Biochemist: Our target is a helicase helix-turn-helix domain-containing protein from Clostridiaceae, possibly just one domain of it: MAGEKRKKVIIDNETRKVDEIAIDMLKNNIKIDEVSKEIEVSISTILGYVTDYIKEFGENGFNINLNDFYNEEEEETILKAINKVGYEKISLIKKELPDYIKYEAIRAVILKEFFKA

The starting binder is a 76-residue minibinder: SEELVDKALRAIRRARHGVPLREAERIYRELERAIREFRRRRRRGRLSEQEEFQLRFLQRLARRVARIVRALRRRQ

Structure prediction before any mutation:
């Protein structure tokens, strides 16, 4: 998953980047788990696409319940790790955390704290 | 510092099991002092994005500890 190049999906004989499809589906209020199933991409990867979109266009307005991806204890632990190593390199954050804390939880906390999604 | 953050988080986790009022008040004062130091630095120059997060994180902890202090005072 980490370092995987973005896929292209053929729709109506046109090539579209999978991240653009994911963003479009989310903006049409398709739930992120349904997006994940439809385009066969992990939720963590889709949250990464959302982060990249906000960075590029400065727009958030996504209908994603970020709180679904972590409990209060996980959020606290993730924020402590971010306080230590920053939020820019997710692998560094993961290294500071117990193994059971998943990448989608980390990405969700970052989106909430730094990107107001 | 990491030590203050750890101390505050431990107090917050223990709040339902009991933490001494004096300890909670001391932690709150330390958090407020750290927040004032960040604000002073911001007035003298721009904080980095990481430093802005660190300030927000301390402020979040201070609010939670303040609620603990108020709850403990009400039990007296």
């Amino acid at each position: 998953m980490a370092g995987e190049k973005r896929k292209k999906v053929i729709i109506d004989n046109e090539t579209r980047k999978v991240d653009e499809i994911a963003i479009d589906m989310l903006k049409n209020n398709i739930k992120i788990d349904e997006v994940s199933k439809e385009i066969e991409v992990s939720i963590s990867t889709i949250l990464g696409y959302v982060t990249d979109y906000i960075k590029e266009f400065g727009e958030n307005g996504f209908n994603i319940n970020l709180n679904d991806f972590y409990n209060e204890e996980e959020e606290e632990t993730i924020l402590k790790a971010i306080n230590k190593v920053g939020y820019e390199k997710i692998s560094l954050i993961k290294k500071e955390l117990p193994d059971y804390i998943k990448y989608e939880a980390i990405r969700a906390v970052i989106l909430k704290e730094f990107f107001k999604a | 510092s990491e030590e203050l953050v750890d101390k505050a988080l431990r107090a917050i986790r223990r709040a339902r099991h009991g933490v001494p009022l004096r300890e909670a008040e001391r932690i709150y004062r330390e958090l407020e002092r750290a927040i004032r130091e960040f604000r002073r630095r911001r007035r003298r120059g721009r904080l980095s994005e990481q430093e802005e997060f660190q300030l927000r994180f301390l402020q979040r902890l201070a609010r939670r500890v303040a609620r603990i202090v108020r709850a403990l005072r009400r039990r007296q």

What does the site look like?

Structural biologist: It is mostly helical. The target offers acidic E72, E75, E76 and E113, basic K80 and K84, polar N83, and hydrophobic L79, I82 and F114, with Y87 in a loop. The binder faces it with helices 1 and 3. Every structure and outcome here is computed, not measured.

Biochemist: Would L9V, in binder helix 1, strengthen the grip?

Structural biologist: Yes, it is predicted to, and it becomes the working design. Valine lies against target E76 and K80, as leucine does. Binder E2 gains a salt bridge to target K84, and binder R13 a hydrogen bond to T77, so the smaller side chain may let the helix settle differently.

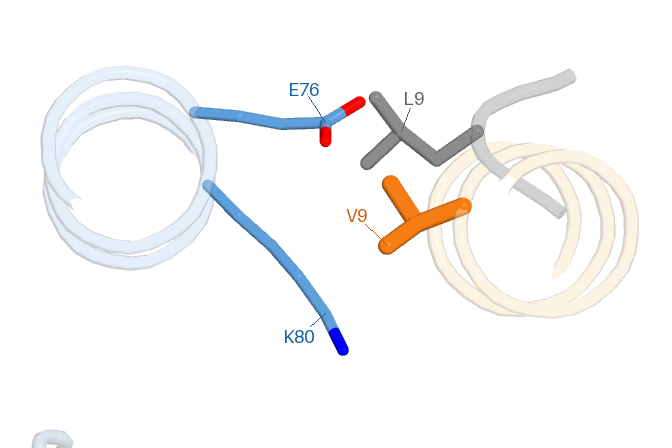
L9V beside target E76 and K80, with the old side chain gray, the new one orange and target residues blue. Dashes in these pictures mark polar contacts in a single prediction; the text follows the consensus of the predictions, so the two can differ.

Biochemist: Your verdict on I12K in the same helix: help, hindrance or neither?

Structural biologist: A predicted hindrance, so isoleucine stays. It only grazes target E76, whereas lysine forms a salt bridge there. But binder R60 loses its bridge to target E75 and gains one to E113, which may offset the benefit.

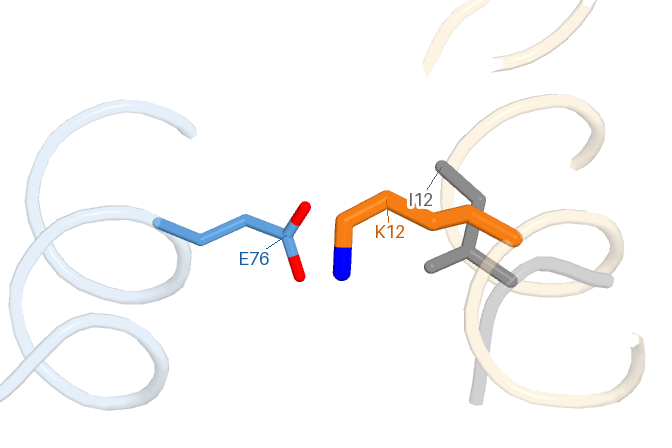
I12K with target E76.

Biochemist: Does R64K, in helix 3, improve affinity?

Structural biologist: Yes, predicted affinity improves, and we keep it. In the working design, arginine pairs with target E76; lysine pairs with both E72 and E76. Its compact charged tip may fit better between them.

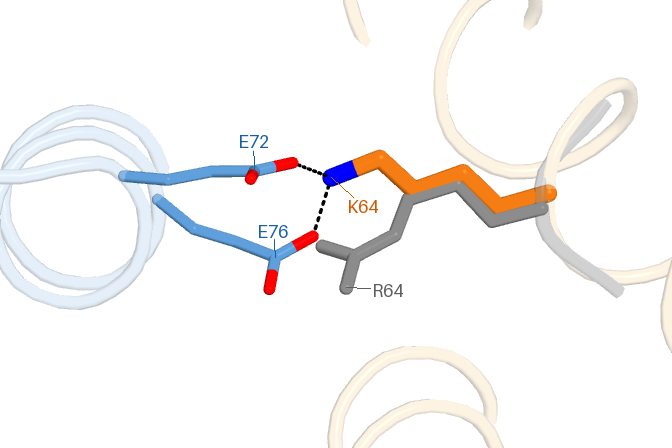
R64K with target E72 and E76.

Biochemist: True or false: I12L with R13E would outperform the working design.

Structural biologist: False, it is predicted to fall far short. Residue 12 still just brushes target E76. Glutamate 13 gives up arginine's hydrogen bond to target T77 and puts negative charge near E76. Repulsion is plausible, though the changes aren't separated.

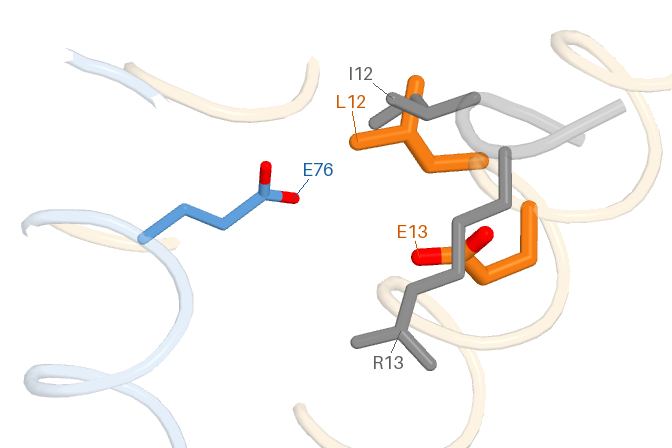
R13E and I12L near target E76, with the old binder laid onto the new pose.

Biochemist: Would F57L with R60Y, both in helix 3, tighten binding?

Structural biologist: No, the modelled grip is much weaker. Leucine keeps phenylalanine's contacts with target L79 and N83 but loses K80. Tyrosine adds packing, yet replaces arginine's salt bridge to target E75 with a hydrogen bond. Either loss could matter.

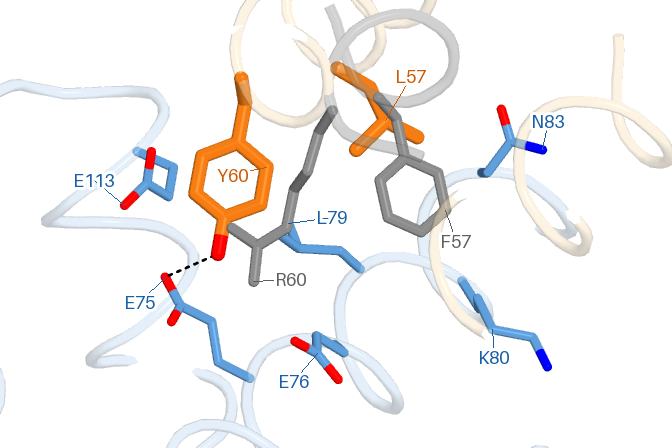
F57L and R60Y among target E75, L79, K80, N83 and E113.

Biochemist: What is your verdict on R16K in helix 1 with L47F in a loop?

Structural biologist: A predicted help, and both join the working design. Neither position touches the target consistently, before or after, so the contacts don't explain it.

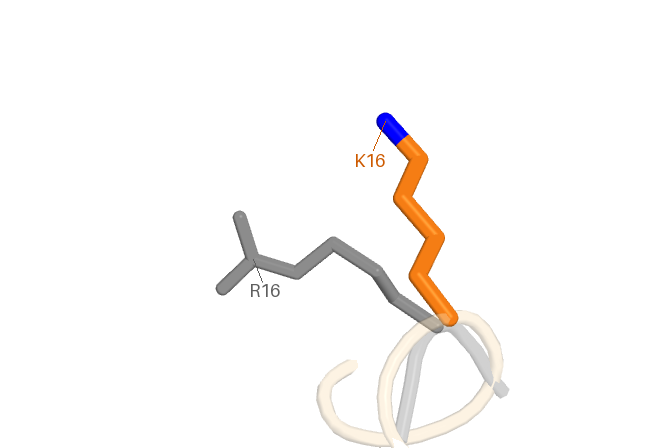
R16K, with no target residue close enough to draw.

Biochemist: Does I12K improve affinity on this background?

Structural biologist: No, predicted affinity drops. Lysine again turns a glancing contact with target E76 into a salt bridge, but binder R60 switches from E75 to E113, and binder K64 loses E72. An extra charge seems to unsettle existing pairs.

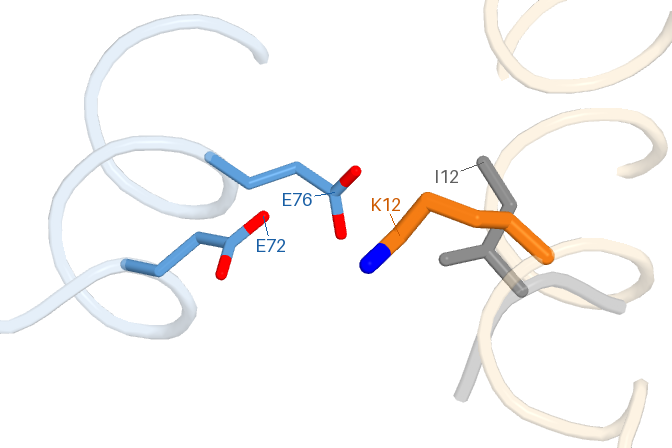
I12K with target E72 and E76.

Biochemist: True or false: R56Q, in helix 3, would beat the working design.

Structural biologist: False, it is expected to do far worse. Arginine forms a salt bridge with target E113, while neutral glutamine finds no lasting partner. Nothing else shifts, which suggests that this pair matters.

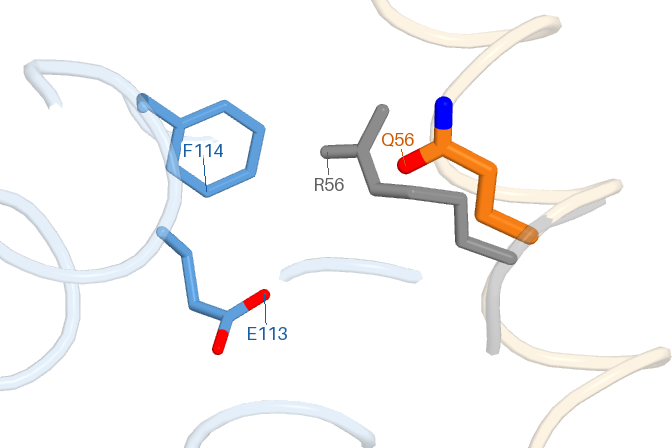
R56Q near target E113 and F114.

Biochemist: Would I12V with helix 3's F53M strengthen the grip?

Structural biologist: No, the prediction is far worse, with no reliable placement of the binder. I12 is marginal, but F53 nestles against target L79, I82, N83, E113 and F114. Flexible methionine may poorly replace that broad ring, although I12V could contribute.

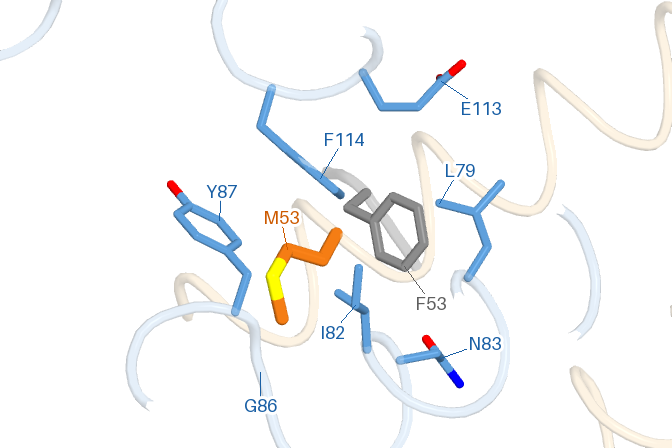
F53M among target L79, I82, N83, E113 and F114.

Biochemist: Is R56H a help, a hindrance or neither?

Structural biologist: A large predicted hindrance. Histidine hydrogen-bonds to target E113 in place of arginine's salt bridge, and binder K64 loses target E72. Histidine is shorter and mostly uncharged, so together with glutamine it suggests a need for a long, positive side chain.

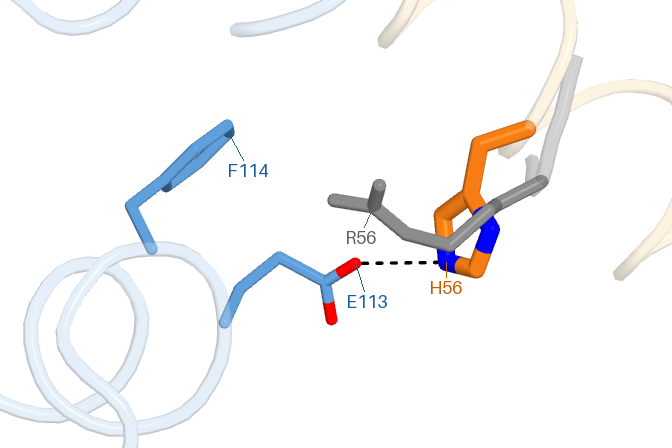
R56H near target E113 and F114.

Biochemist: Does helix 1's V5I with F57Y improve affinity?

Structural biologist: No, predicted affinity is about steady, and we keep neither. Isoleucine rests on target K80, which valine only skims. Tyrosine preserves phenylalanine's contacts with target L79, K80 and N83, so either ring appears to fit.

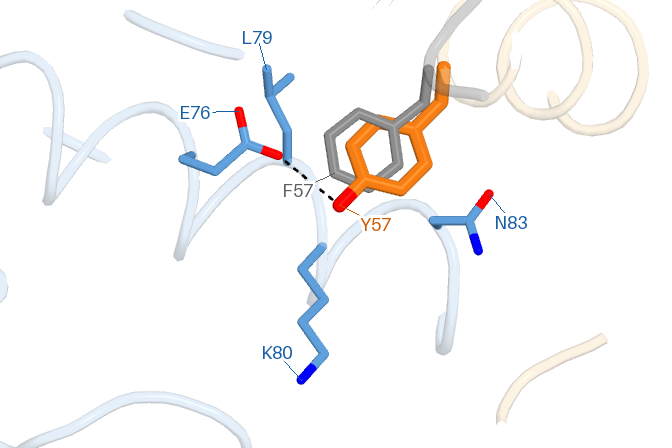
F57Y with target E76, L79, K80 and N83.

Biochemist: True or false: Q54F with F57M, both in helix 3, would outperform the working design.

Structural biologist: False, it is predicted to do much worse, and its pose is uncertain. A phenylalanine side chain cannot make Q54's hydrogen bond to the backbone of target N83, and methionine removes the ring lying on L79 and K80. I can't apportion the blame.

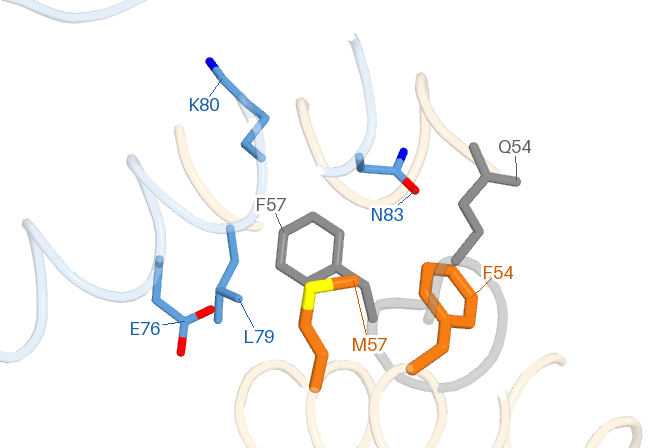
F57M and Q54F near target E76, L79, K80 and N83.

Biochemist: Would helix 1's E2D with F57K tighten the hold?

Structural biologist: No, the computed result is far poorer, with no dependable pose. E2 pairs with target K84, which shorter aspartate might struggle to reach. Lysine 57 would bring positive charge to where the ring meets target L79 and K80. Both explanations are tentative.

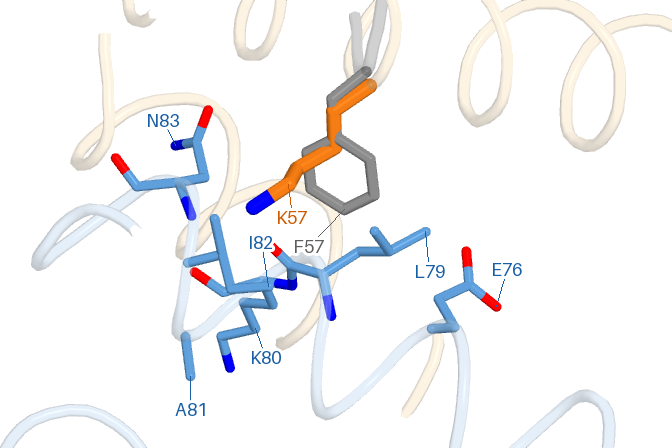
F57K near target L79, K80 and N83, with the variant laid onto the earlier design's pose.

Biochemist: And your verdict on I12L with R56Q?

Structural biologist: A large hindrance in the prediction. Residue 12 loses its faint touch on target E76, residue 56 loses its bridge to E113, and binder F53 loses contact with E113 too. R56Q fares badly alone, so it could account for this.

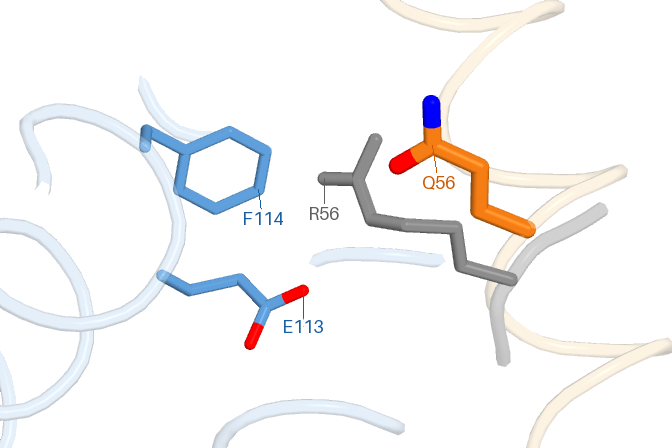
R56Q beside target E113 and F114.

Biochemist: Does Q50N, in helix 3, improve affinity?

Structural biologist: No, predicted affinity drops. Glutamine hydrogen-bonds to the backbone of target I82 and N83; asparagine bonds to E88 instead. Being one carbon shorter, it probably cannot reach that backbone as well.

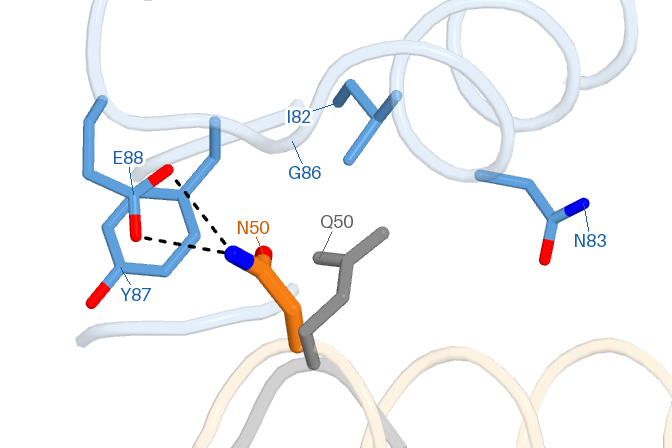
Q50N with target I82, N83 and E88.

Biochemist: True or false: D6Y, in helix 1, would beat the working design.

Structural biologist: False, it is expected to trail badly. Aspartate forms a salt bridge with target K80, which tyrosine hardly meets, and binder E2 also loses its bridge to K84. These target lysines appear to favor acidic partners.

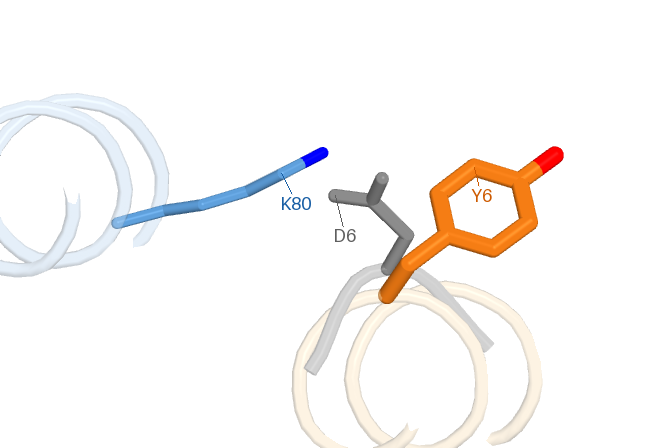
D6Y with target K80.

Biochemist: Would R39E in helix 2 with E49V in helix 3 strengthen the grip?

Structural biologist: Yes, the modelled grip strengthens, and both are carried forward. Residue 39 makes no stable target contact either way. Valine loses glutamate's hydrogen bond to target Y87 but still sits against Y87 and F114, while binder Q50 gains contact with target G86. A nonpolar side chain may suit those rings, though R39E could share the credit.

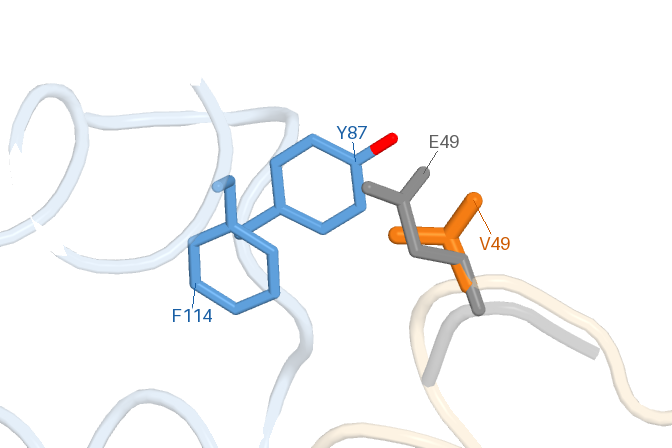
E49V with target Y87 and F114.

Biochemist: Is R33A, in helix 2, a help, a hindrance or neither?

Structural biologist: Neither, by the prediction, so arginine stays. Neither side chain engages the target consistently, which fits the tie.

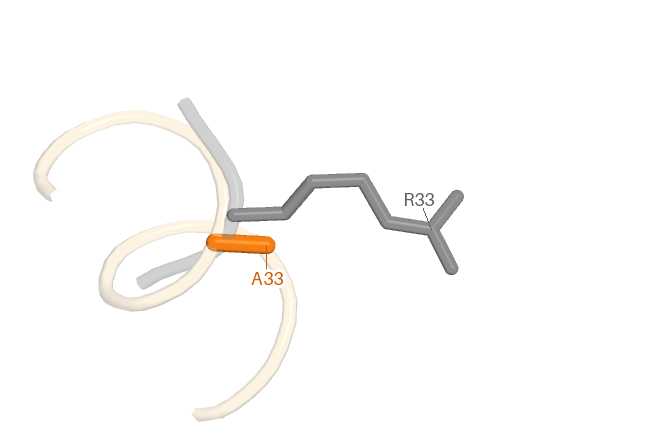
R33A, with no target residue near enough to show.

Biochemist: Does F57L with L61T, both in helix 3, improve affinity?

Structural biologist: No, predicted affinity falls sharply, and the binder's placement is unreliable. L61 only brushes target E76, while F57 covers L79, K80 and N83. Losing the ring is a likely cause, though threonine, a poorer helix former, may add to it.

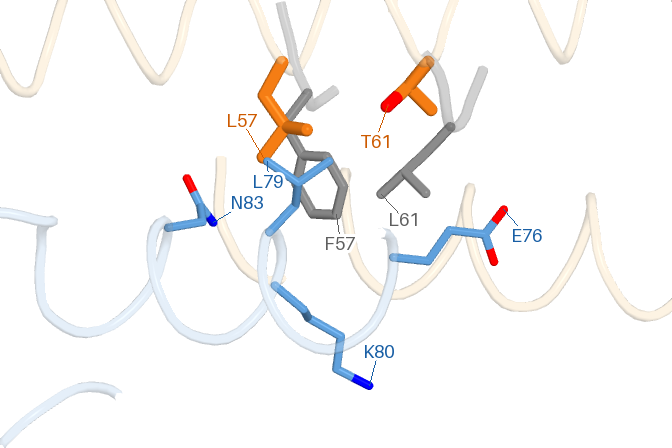
F57L and L61T near target E76, L79, K80 and N83.

Biochemist: Which design comes out best overall?

Structural biologist: The one carrying L9V, R16K, R39E, L47F, E49V and R64K. It is predicted to bind far better than the start, with a confidently modelled interface.

Its sequence is: SEELVDKAVRAIRRAKHGVPLREAERIYRELERAIREFERRRRRGRFSVQEEFQLRFLQRLARKVARIVRALRRRQ

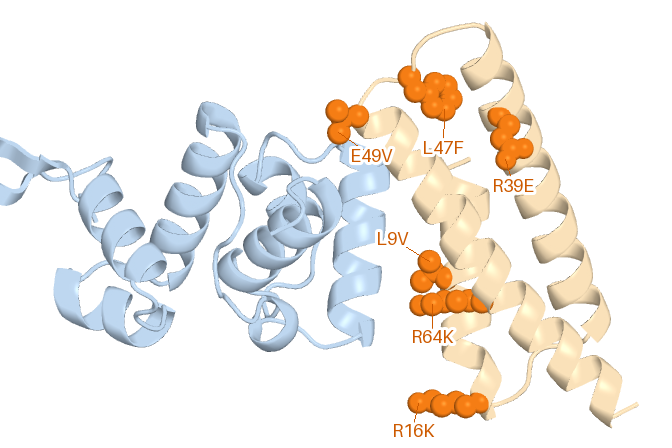
The final complex, with the target pale blue, the binder pale orange and side chains that differ from the start as orange spheres.

Biochemist: So what does this target want from a binder?

Structural biologist: The predictions favor an aromatic center on helix 3: binder F53 against target L79, I82 and F114, and phenylalanine or tyrosine at 57 across L79, K80 and N83. Every design lacking one of those rings fares far worse, though each carries a second change. Nearby, binder Q50 and Q54 reach the target's backbone, and V49 lies on its Y87 and F114.

Matched charges surround that center. Binder R56 pairs with target E113, R60 with E75, and K64 with E72 and E76. On helix 1, valine is favored at 9, and acidic E2 and D6 meet target K84 and K80.

The predictions argue against removing the charge at 6 or 56, shortening Q50, adding lysine at 12 and, less certainly, placing an acid at 13. A new salt bridge need not help when existing ones are lost.